How does a protein grip a surface where small nonpolar side chains, exposed backbone and a scattering of polar groups lie side by side? The nonpolar parts need close cover, while any polar group that loses its water needs a new partner. That was the problem posed by this site on a rhodanese-like domain-containing protein from Runella, and the binder was a nanobody. No experiment stands behind what follows, since structures and outcomes alike were predictions.

The target sequence: MKNSLFLLGFIFGLGACSSGQKAQTIDAKTFQNLIDTLPDEVVVDVRTGPELVGGVIPQAIHMDYNGPDFEKQIAKLDKNKPVLVYCATGGRSASAGELLLEKGFKKVYNLDGGLNGWRAAGYSTAIVAQ

The starting nanobody: QVQLQESGGGLVQAGDSLRLSCAASGRSFRIILMGWFRQAPGKEREFVAASDGHDYYADSVKGRFTISRNNAKNTVYLQMNSLKPEDTAVYYCVALVYDPDSSPRGRISYVYWGQGTQVTVSS

The two are predicted to dock like this:
Amino acid sequence: MKNSLFLLGFIFGLGACSSGQKAQTIDAKTFQNLIDTLPDEVVVDVRTGPELVGGVIPQAIHMDYNGPDFEKQIAKLDKNKPVLVYCATGGRSASAGELLLEKGFKKVYNLDGGLNGWRAAGYSTAIVAQ
Amino acid sequence: QVQLQESGGGLVQAGDSLRLSCAASGRSFRIILMGWFRQAPGKEREFVAASDGHDYYADSVKGRFTISRNNAKNTVYLQMNSLKPEDTAVYYCVALVYDPDSSPRGRISYVYWGQGTQVTVSS
Repeated sequence: MKNSLFLLGFIFGLGACSSGQKAQTIDAKTFQNLIDTLPDEVVVDVRTGPELVGGVIPQAIHMDYNGPDFEKQIAKLDKNKPVLVYCATGGRSASAGELLLEKGFKKVYNLDGGLNGWRAAGYSTAIVAQ
Repeated sequence: QVQLQESGGGLVQAGDSLRLSCAASGRSFRIILMGWFRQAPGKEREFVAASDGHDYYADSVKGRFTISRNNAKNTVYLQMNSLKPEDTAVYYCVALVYDPDSSPRGRISYVYWGQGTQVTVSS
């Protein structure tokens, strides 16, 4: 038992750890760099289907966080591979990232400001309109 | 290439129903989502309803409009009940398509739009 120091297991107020189950929130530049450099990452768009009509981050796969099958879909992913998640503004994807970590995923990154921030930072989306 | 052909538009009275149809034809792509957007004069195109196995509705049409698909015919339908003058618009079919030969890392997505069908609801 490492809290040998529990010795004092009683350290209530001072023992507060800051280690939460939050995905690491990163800016668009870092998000793009990870896409470019990681060998086996998965980029997940957690928006609704109709939202995809306006474009997606290249290489993204779609798993609607508010959809009925989200947990079944993430269960098929390899938990040892990095997962980069985004939504429109970052809220849904922060929640999705928390769930991924709870389910045992090792490396989860959330896009700060979502697709809106991505575009505002000058990064492109992939969709070919007719 | 995918081509979308809408039908079923027209002029009706408030409270009437219409059923829109949209058939996709052309080379085989993986059609993921089909749906409807609309554009009233002087307004931006807005989402109405779509289906990708789950049905999506704009709040303004929930309870009045019903989307359905026949995947064997690559056809989407929009049943529009209790029509209001505010529903007057050009209705565009949309299809979101993935290239079946693309890999997840290099996936190419296409959006196809129909020519639009006019729906006019008089009071």

Residues are numbered sequentially along each chain, without an antibody scheme. At the outset, the binder's Leu33, Phe47 and Tyr56 gathered around target Pro50, while its Phe37, Val94, Val111 and Trp113 met target Val53. Mutations always refer to the binder, and each candidate was made from, and compared with, the best design so far, the incumbent.

The first candidate combined His54 to Arg with Pro104 to Ala and was predicted to improve binding. In CDR2, His54 had rested against target Pro68. Arginine formed a salt bridge with target Asp64 and a hydrogen bond to the backbone of Asn66, a natural use of its long, positively charged side chain. Position 104 had no lasting contact either way, so arginine was the likelier cause, though it was not tested alone. This became the incumbent.

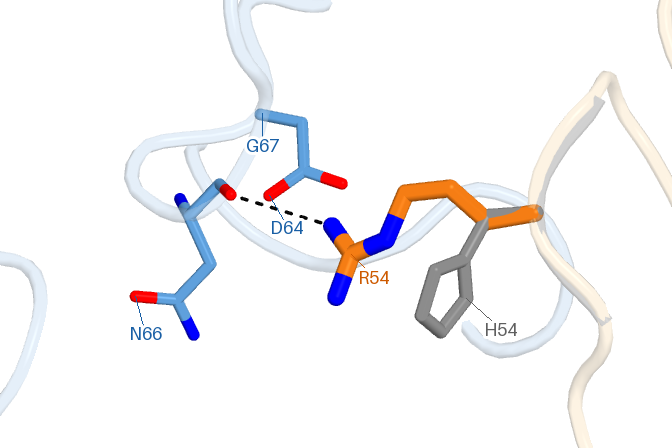
His54 to Arg near target Asp64, Asn66 and Gly67, with the old side chain gray, the new one orange and target residues blue. In every panel, a dashed line is a polar contact in that particular model; only those that persist from model to model count as bonds in the text.

Tyr110 to Met with Tyr112 to Met left predicted affinity about the same. Within CDR3, position 110 traded target Ala129 and Gln130 for Val128, while position 112 stayed against Gln130. Aromatic rings seemed dispensable here, but the incumbent remained.

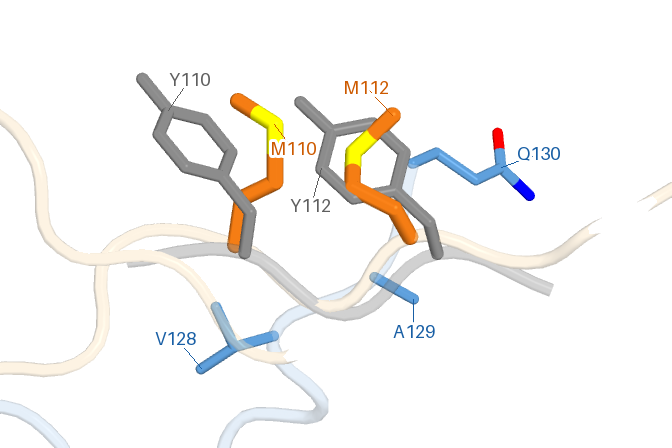
Tyr110 to Met and Tyr112 to Met beside target Val128, Ala129 and Gln130.

Leu96 to Phe, Gly106 to Asp and Ser109 to Ile together were far inferior by the score. The original CDR3 residues had only brushed the target, at Gly49 and Leu52, Ile61 and His62, and Val128 and Ala129, respectively. All three replacements were larger, so crowding was conceivable, but the candidate could not be placed reliably enough to tell.

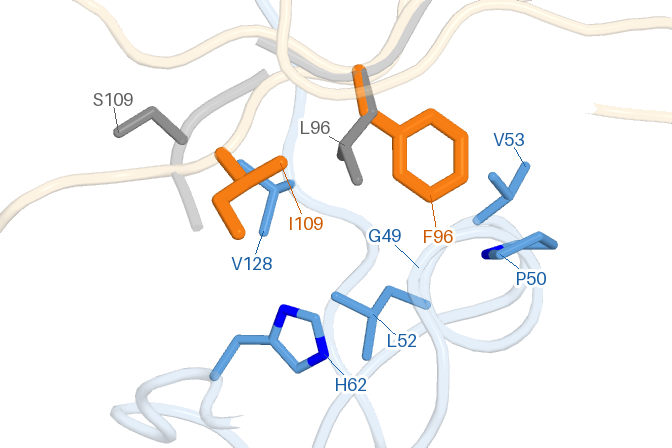
Leu96 to Phe and Ser109 to Ile, laid onto the earlier pose near target Gly49, Leu52 and Val128.

With Ile108 to Val and Tyr110 to Gly, predicted affinity increased. Ile108 had leaned on target Leu52, His62 and Val128, and Tyr110 on Ala129 and Gln130. Valine only grazed Leu52 and Val128, and glycine just reached Val128. Thinner contacts did not explain a gain, although smaller residues may have let CDR3 settle more comfortably. Both mutations were carried forward.

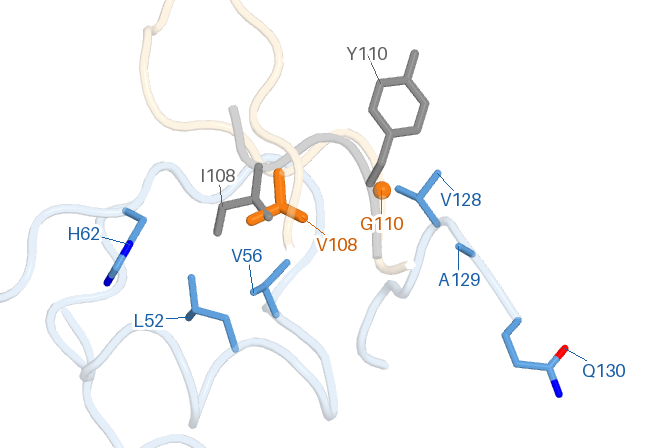
Ile108 to Val and Tyr110 to Gly among target Leu52, His62, Val128 and Gln130.

Tyr56 to Leu, Val94 to Met and Arg105 to Phe were expected to hurt considerably. Leu56 kept target Pro50 but gave up Thr48, Met94 lost Val53, and Phe105 lay against Ile61 and Leu77, where arginine had only skimmed Ile61. The nanobody shifted, making some new contacts but breaking Arg54's hydrogen bond and pulling Phe47 from Pro50 and Val111 from Val53. The added nonpolar contact apparently could not repay those losses.

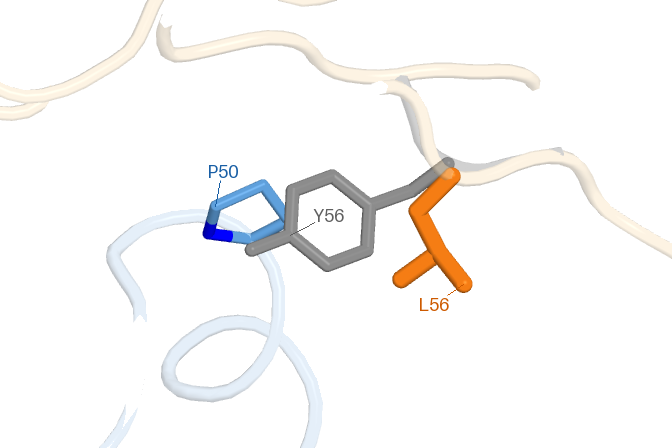
Tyr56 to Leu beside target Pro50, with the old binder laid onto the new pose.

Arg105 to Gly with Gly106 to Ser made no real difference to the score. Position 105 lost its faint touch on target Ile61, while serine preserved the hydrogen bond between the backbones of position 106 and target His62. Such a bond needs no particular side chain, provided the loop keeps its shape. The pair was set aside.

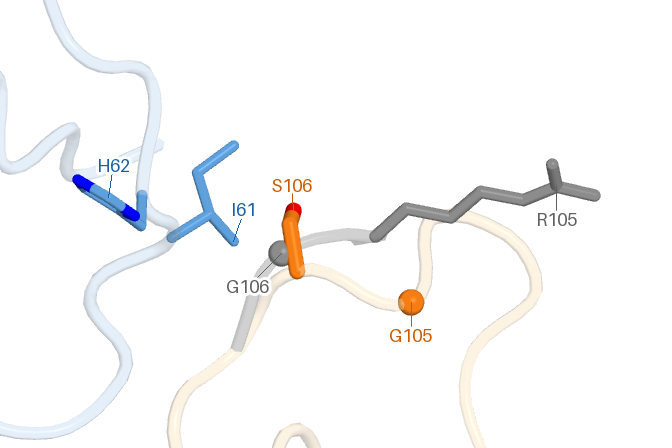
Arg105 to Gly and Gly106 to Ser next to target Ile61 and His62.

The next candidate, Ser103 to Gly along with Arg105 to Gly and Gly106 to Ser, was also level with the incumbent in predicted binding. Position 103 stayed clear of the target, Gly105 brushed target Ile61, His62 and Met63, and the backbone bond held. This stretch of CDR3 seemed tolerant of small residues.

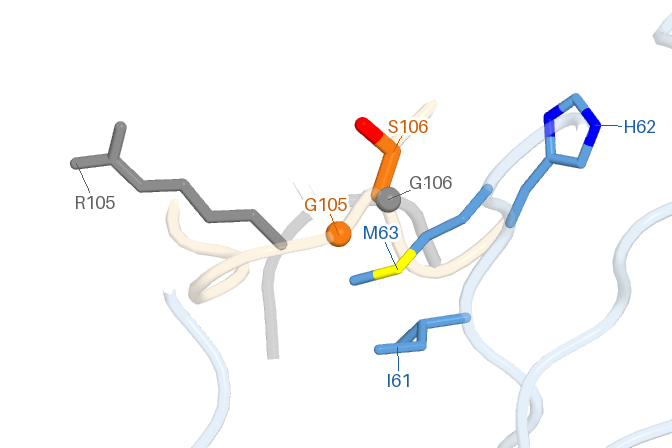
Arg105 to Gly and Gly106 to Ser alongside target Ile61, His62 and Met63.

Leu33 to Ile, Arg54 to Met and Leu96 to Pro were predicted to diminish binding sharply. Ile33, in CDR1, added target Val53 to its contacts with Gly49 and Pro50, and Pro96 exchanged Gly49 for Val53 while keeping Leu52. Uncharged methionine, however, kept none of arginine's hold on target Asp64, Asn66 and Pro68. The binder moved, parting Phe47 from Pro50 and Trp113 from Val53. The lost salt bridge was a plausible culprit, but so was a proline constraining CDR3.

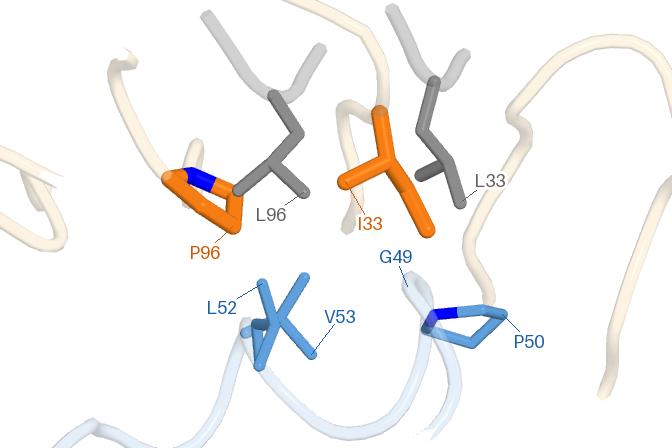
Leu33 to Ile and Leu96 to Pro around target Gly49, Pro50, Leu52 and Val53.

Asp55 to Thr with Gly106 to Ser was expected neither to help nor to hurt. Position 55 in CDR2 engaged the target with neither side chain, and Ser106 again kept the backbone bond to target His62. The incumbent stood.

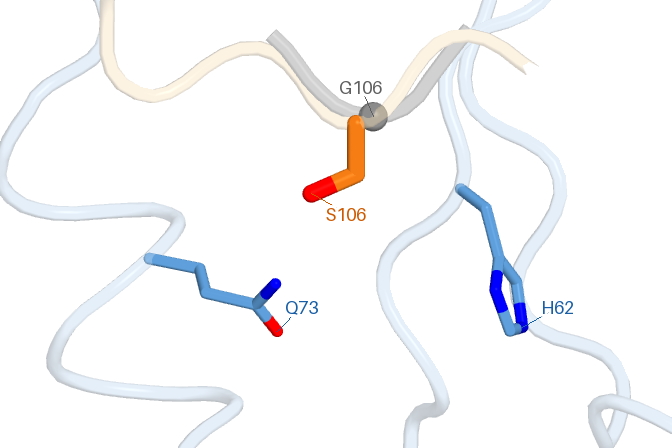
Gly106 to Ser near target His62 and Gln73.

For Val108 to Leu with Gly110 to Trp, predicted affinity decreased steeply. Leu108 met target Ile61 in place of Leu52 and Val128, and tryptophan pressed on Val128, which glycine had hardly reached. Meanwhile, Gly106 lost its bond to target His62. The extra bulk may have displaced the loop.

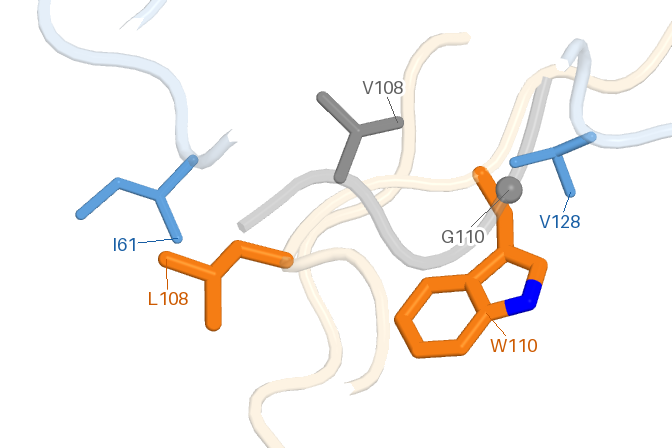
Val108 to Leu and Gly110 to Trp by target Ile61 and Val128, with the old binder laid onto the new pose.

Val108 to Trp with Ser109 to Thr was likewise far inferior by the score. Tryptophan made fuller contact than valine, against target Leu52 and Val56, while position 109 still only grazed Val128. Again the bond from Gly106 to target His62 disappeared. Two candidates with a larger residue at 108 had now lost it, suggesting that bulk there strained the neighboring backbone.

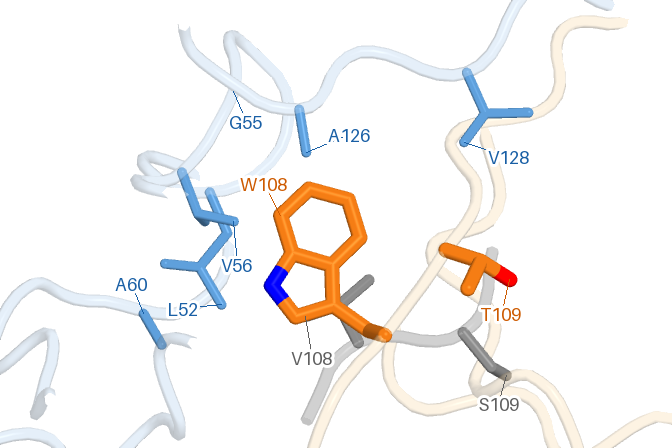
Val108 to Trp and Ser109 to Thr near target Leu52, Val56 and Val128.

Leu96 to Gly and Gly110 to Asn were predicted to impair binding severely. Leucine had covered target Gly49 and Leu52, but neither new residue held any contact. The nanobody slid, its framework reaching target Arg119 while Arg54 lost both polar links and Leu33 left Gly49. Removing leucine may have taken away a support for the whole arrangement.

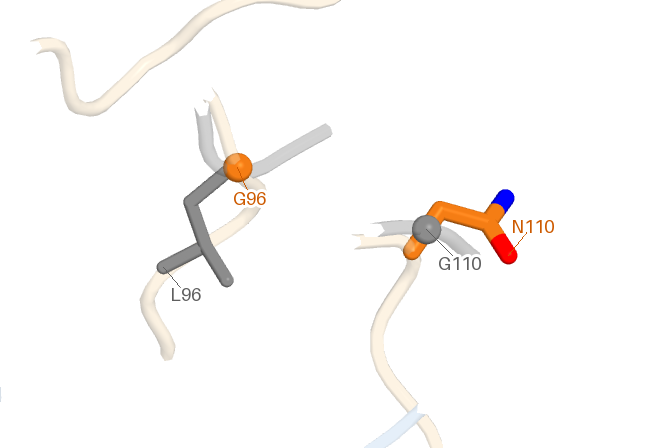
Leu96 to Gly and Gly110 to Asn, with the old binder laid onto the new pose and no target residue close enough to draw.

Leu33 to Tyr, Tyr98 to Val and Gly110 to Ile brought a large decrease in predicted affinity. In the incumbent, Leu33 covered target Gly49 and Pro50, Tyr98 in CDR3 both lay against and hydrogen-bonded to His62, and Gly110 skimmed Val128. Valine has no hydroxyl for such a bond, and the other mutations added bulk, but without a trustworthy pose the cause stayed open.

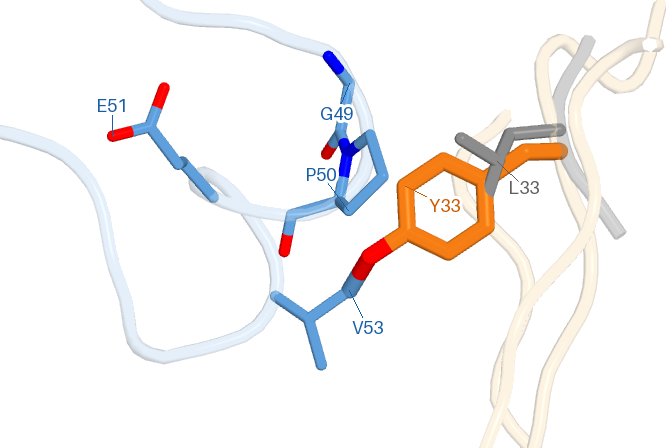
Leu33 to Tyr near target Gly49, Pro50, Glu51 and Val53.

Val94 to Tyr with Tyr112 to His was expected to hurt badly. Tyr94 still met target Val53, and His112 gained a contact with Gln130, so the contacts offered no explanation. One possibility was that tyrosine fitted poorly among the binder residues already surrounding Val53.

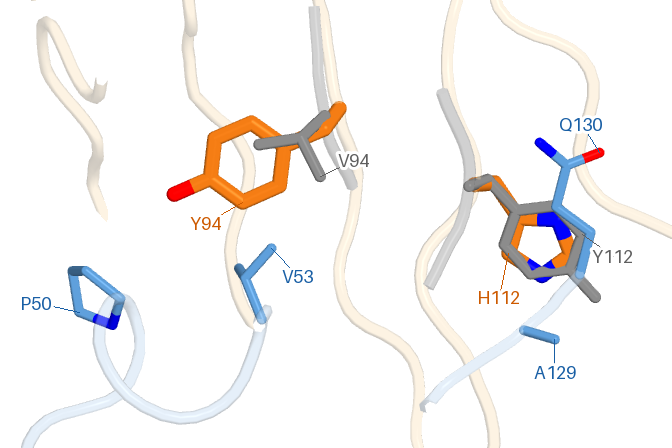
Val94 to Tyr and Tyr112 to His with target Pro50, Val53 and Gln130.

The pairing of Leu33 to Ile and Ser109 to Tyr was predicted to diminish binding greatly. Isoleucine kept target Gly49 but lost Pro50, which the binder's Ala50 now touched. Tyrosine reached Val128 no better than serine had. Isoleucine branches nearer the backbone than leucine and may have suited this spot less well, though these modest changes hardly accounted for so large a drop.

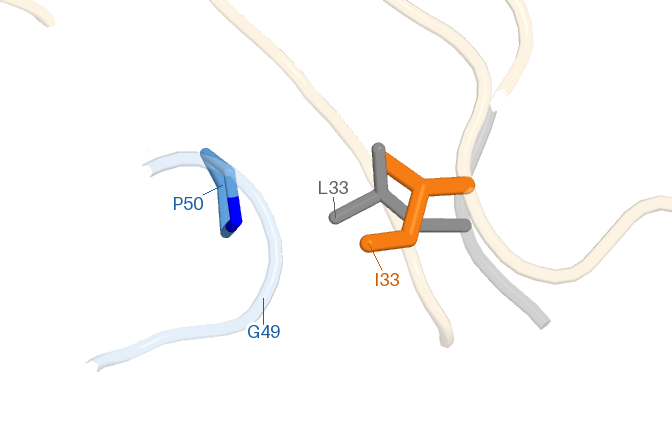
Leu33 to Ile beside target Gly49 and Pro50.

Arg30 to Gly, Ser103 to Gly and Arg105 to Gly together were superior by the score. Position 30, in CDR1, stayed out of contact. Gly103 newly brushed target Lys76, and Gly105 exchanged a light touch on Ile61 for others on His62, Met63 and Gln73. Added flexibility or less positive charge might have helped. Yet the same two CDR3 glycines had been neutral alongside Ser106 and Arg30, so the source of the gain was uncertain. This became the incumbent.

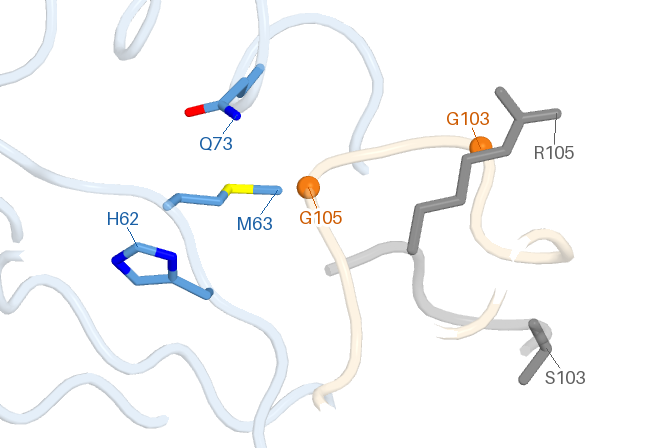
Ser103 to Gly and Arg105 to Gly near target His62, Met63 and Gln73, with the old binder laid onto the new pose.

Leu96 to Ser with Arg107 to Tyr was predicted to impair binding. Small, polar serine gave up target Leu52 and only grazed Val53. Tyr107 lay against target Ile61, abandoning arginine's contact with Gln59 and its hydrogen bond to that residue's backbone. Either loss could have mattered.

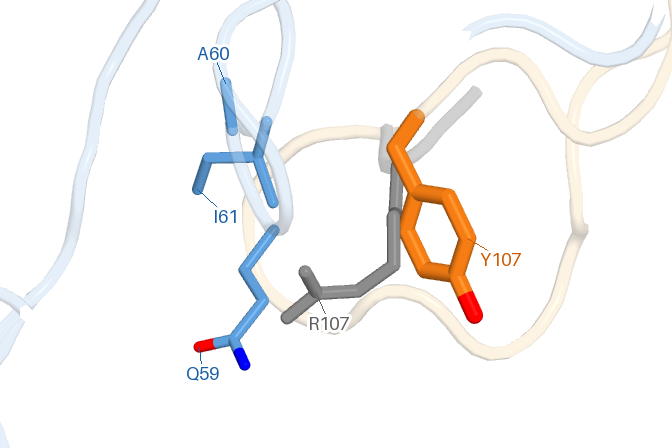
Arg107 to Tyr beside target Gln59, Ala60 and Ile61.

With Gly103 to Asp, Arg107 to Lys and Gly110 to Tyr, predicted affinity decreased. Asp103 touched target Lys76 as lightly as glycine had, forming no salt bridge, and Tyr110 made firmer contact with Val128. Lysine kept the positive charge but lost the hydrogen bond, merely skimming target Gln59, Ala60 and Ile61. That hinted that arginine's reach and geometry counted for more than charge alone.

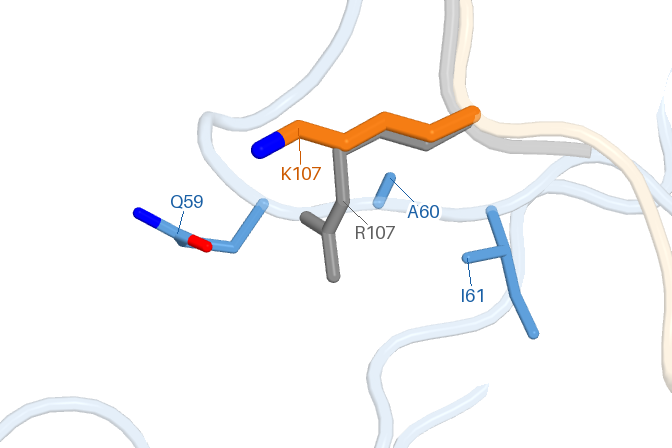
Arg107 to Lys beside target Gln59, Ala60 and Ile61.

The best design overall was therefore the incumbent carrying Arg30 to Gly, His54 to Arg, Ser103 to Gly, Pro104 to Ala, Arg105 to Gly, Ile108 to Val and Tyr110 to Gly. It was far superior to the start by the score, and its interface was modelled with confidence.

Its sequence: QVQLQESGGGLVQAGDSLRLSCAASGRSFGIILMGWFRQAPGKEREFVAASDGRDYYADSVKGRFTISRNNAKNTVYLQMNSLKPEDTAVYYCVALVYDPDSGAGGRVSGVYWGQGTQVTVSS

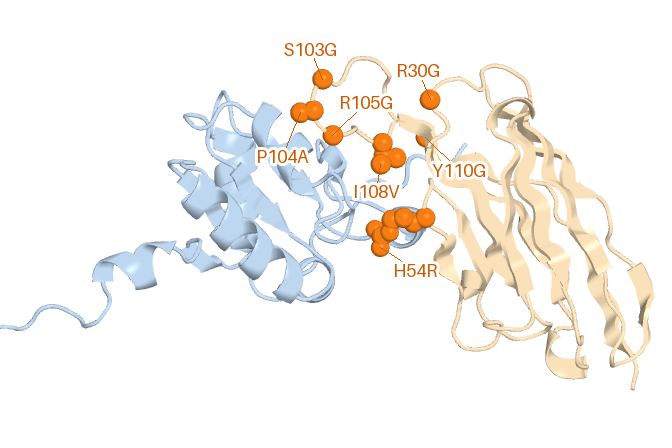
The whole final complex, with the target pale blue, the binder pale orange and side chains that differ from the start as orange spheres.

What, then, did this target want? The predictions favored a close-fitting nonpolar cover for its Gly49, Pro50, Leu52 and Val53, supplied by the binder's Leu33, Val94, Leu96 and Val111 and the aromatic Phe37, Phe47, Tyr56 and Trp113. Around that, they favored well-placed polar partners: Arg54 for target Asp64 and Asn66, Tyr98 for His62, and Arg107 for the backbone of Gln59. The binder's own backbone completed the grip, bonding from position 106 to target His62 and from Val111 to Val128 and Gln130.

The predictions also favored small residues in CDR3 from 103 to 106, valine at 108 and glycine at 110. They argued against replacing Leu33, Val94, Leu96 or the arginines at 54 and 107, and against added bulk at 108 to 110. Because mutations always came in groups, these were patterns more than verdicts on single residues, but the better modelled designs kept the nonpolar core and left the loop room to make its hydrogen bonds.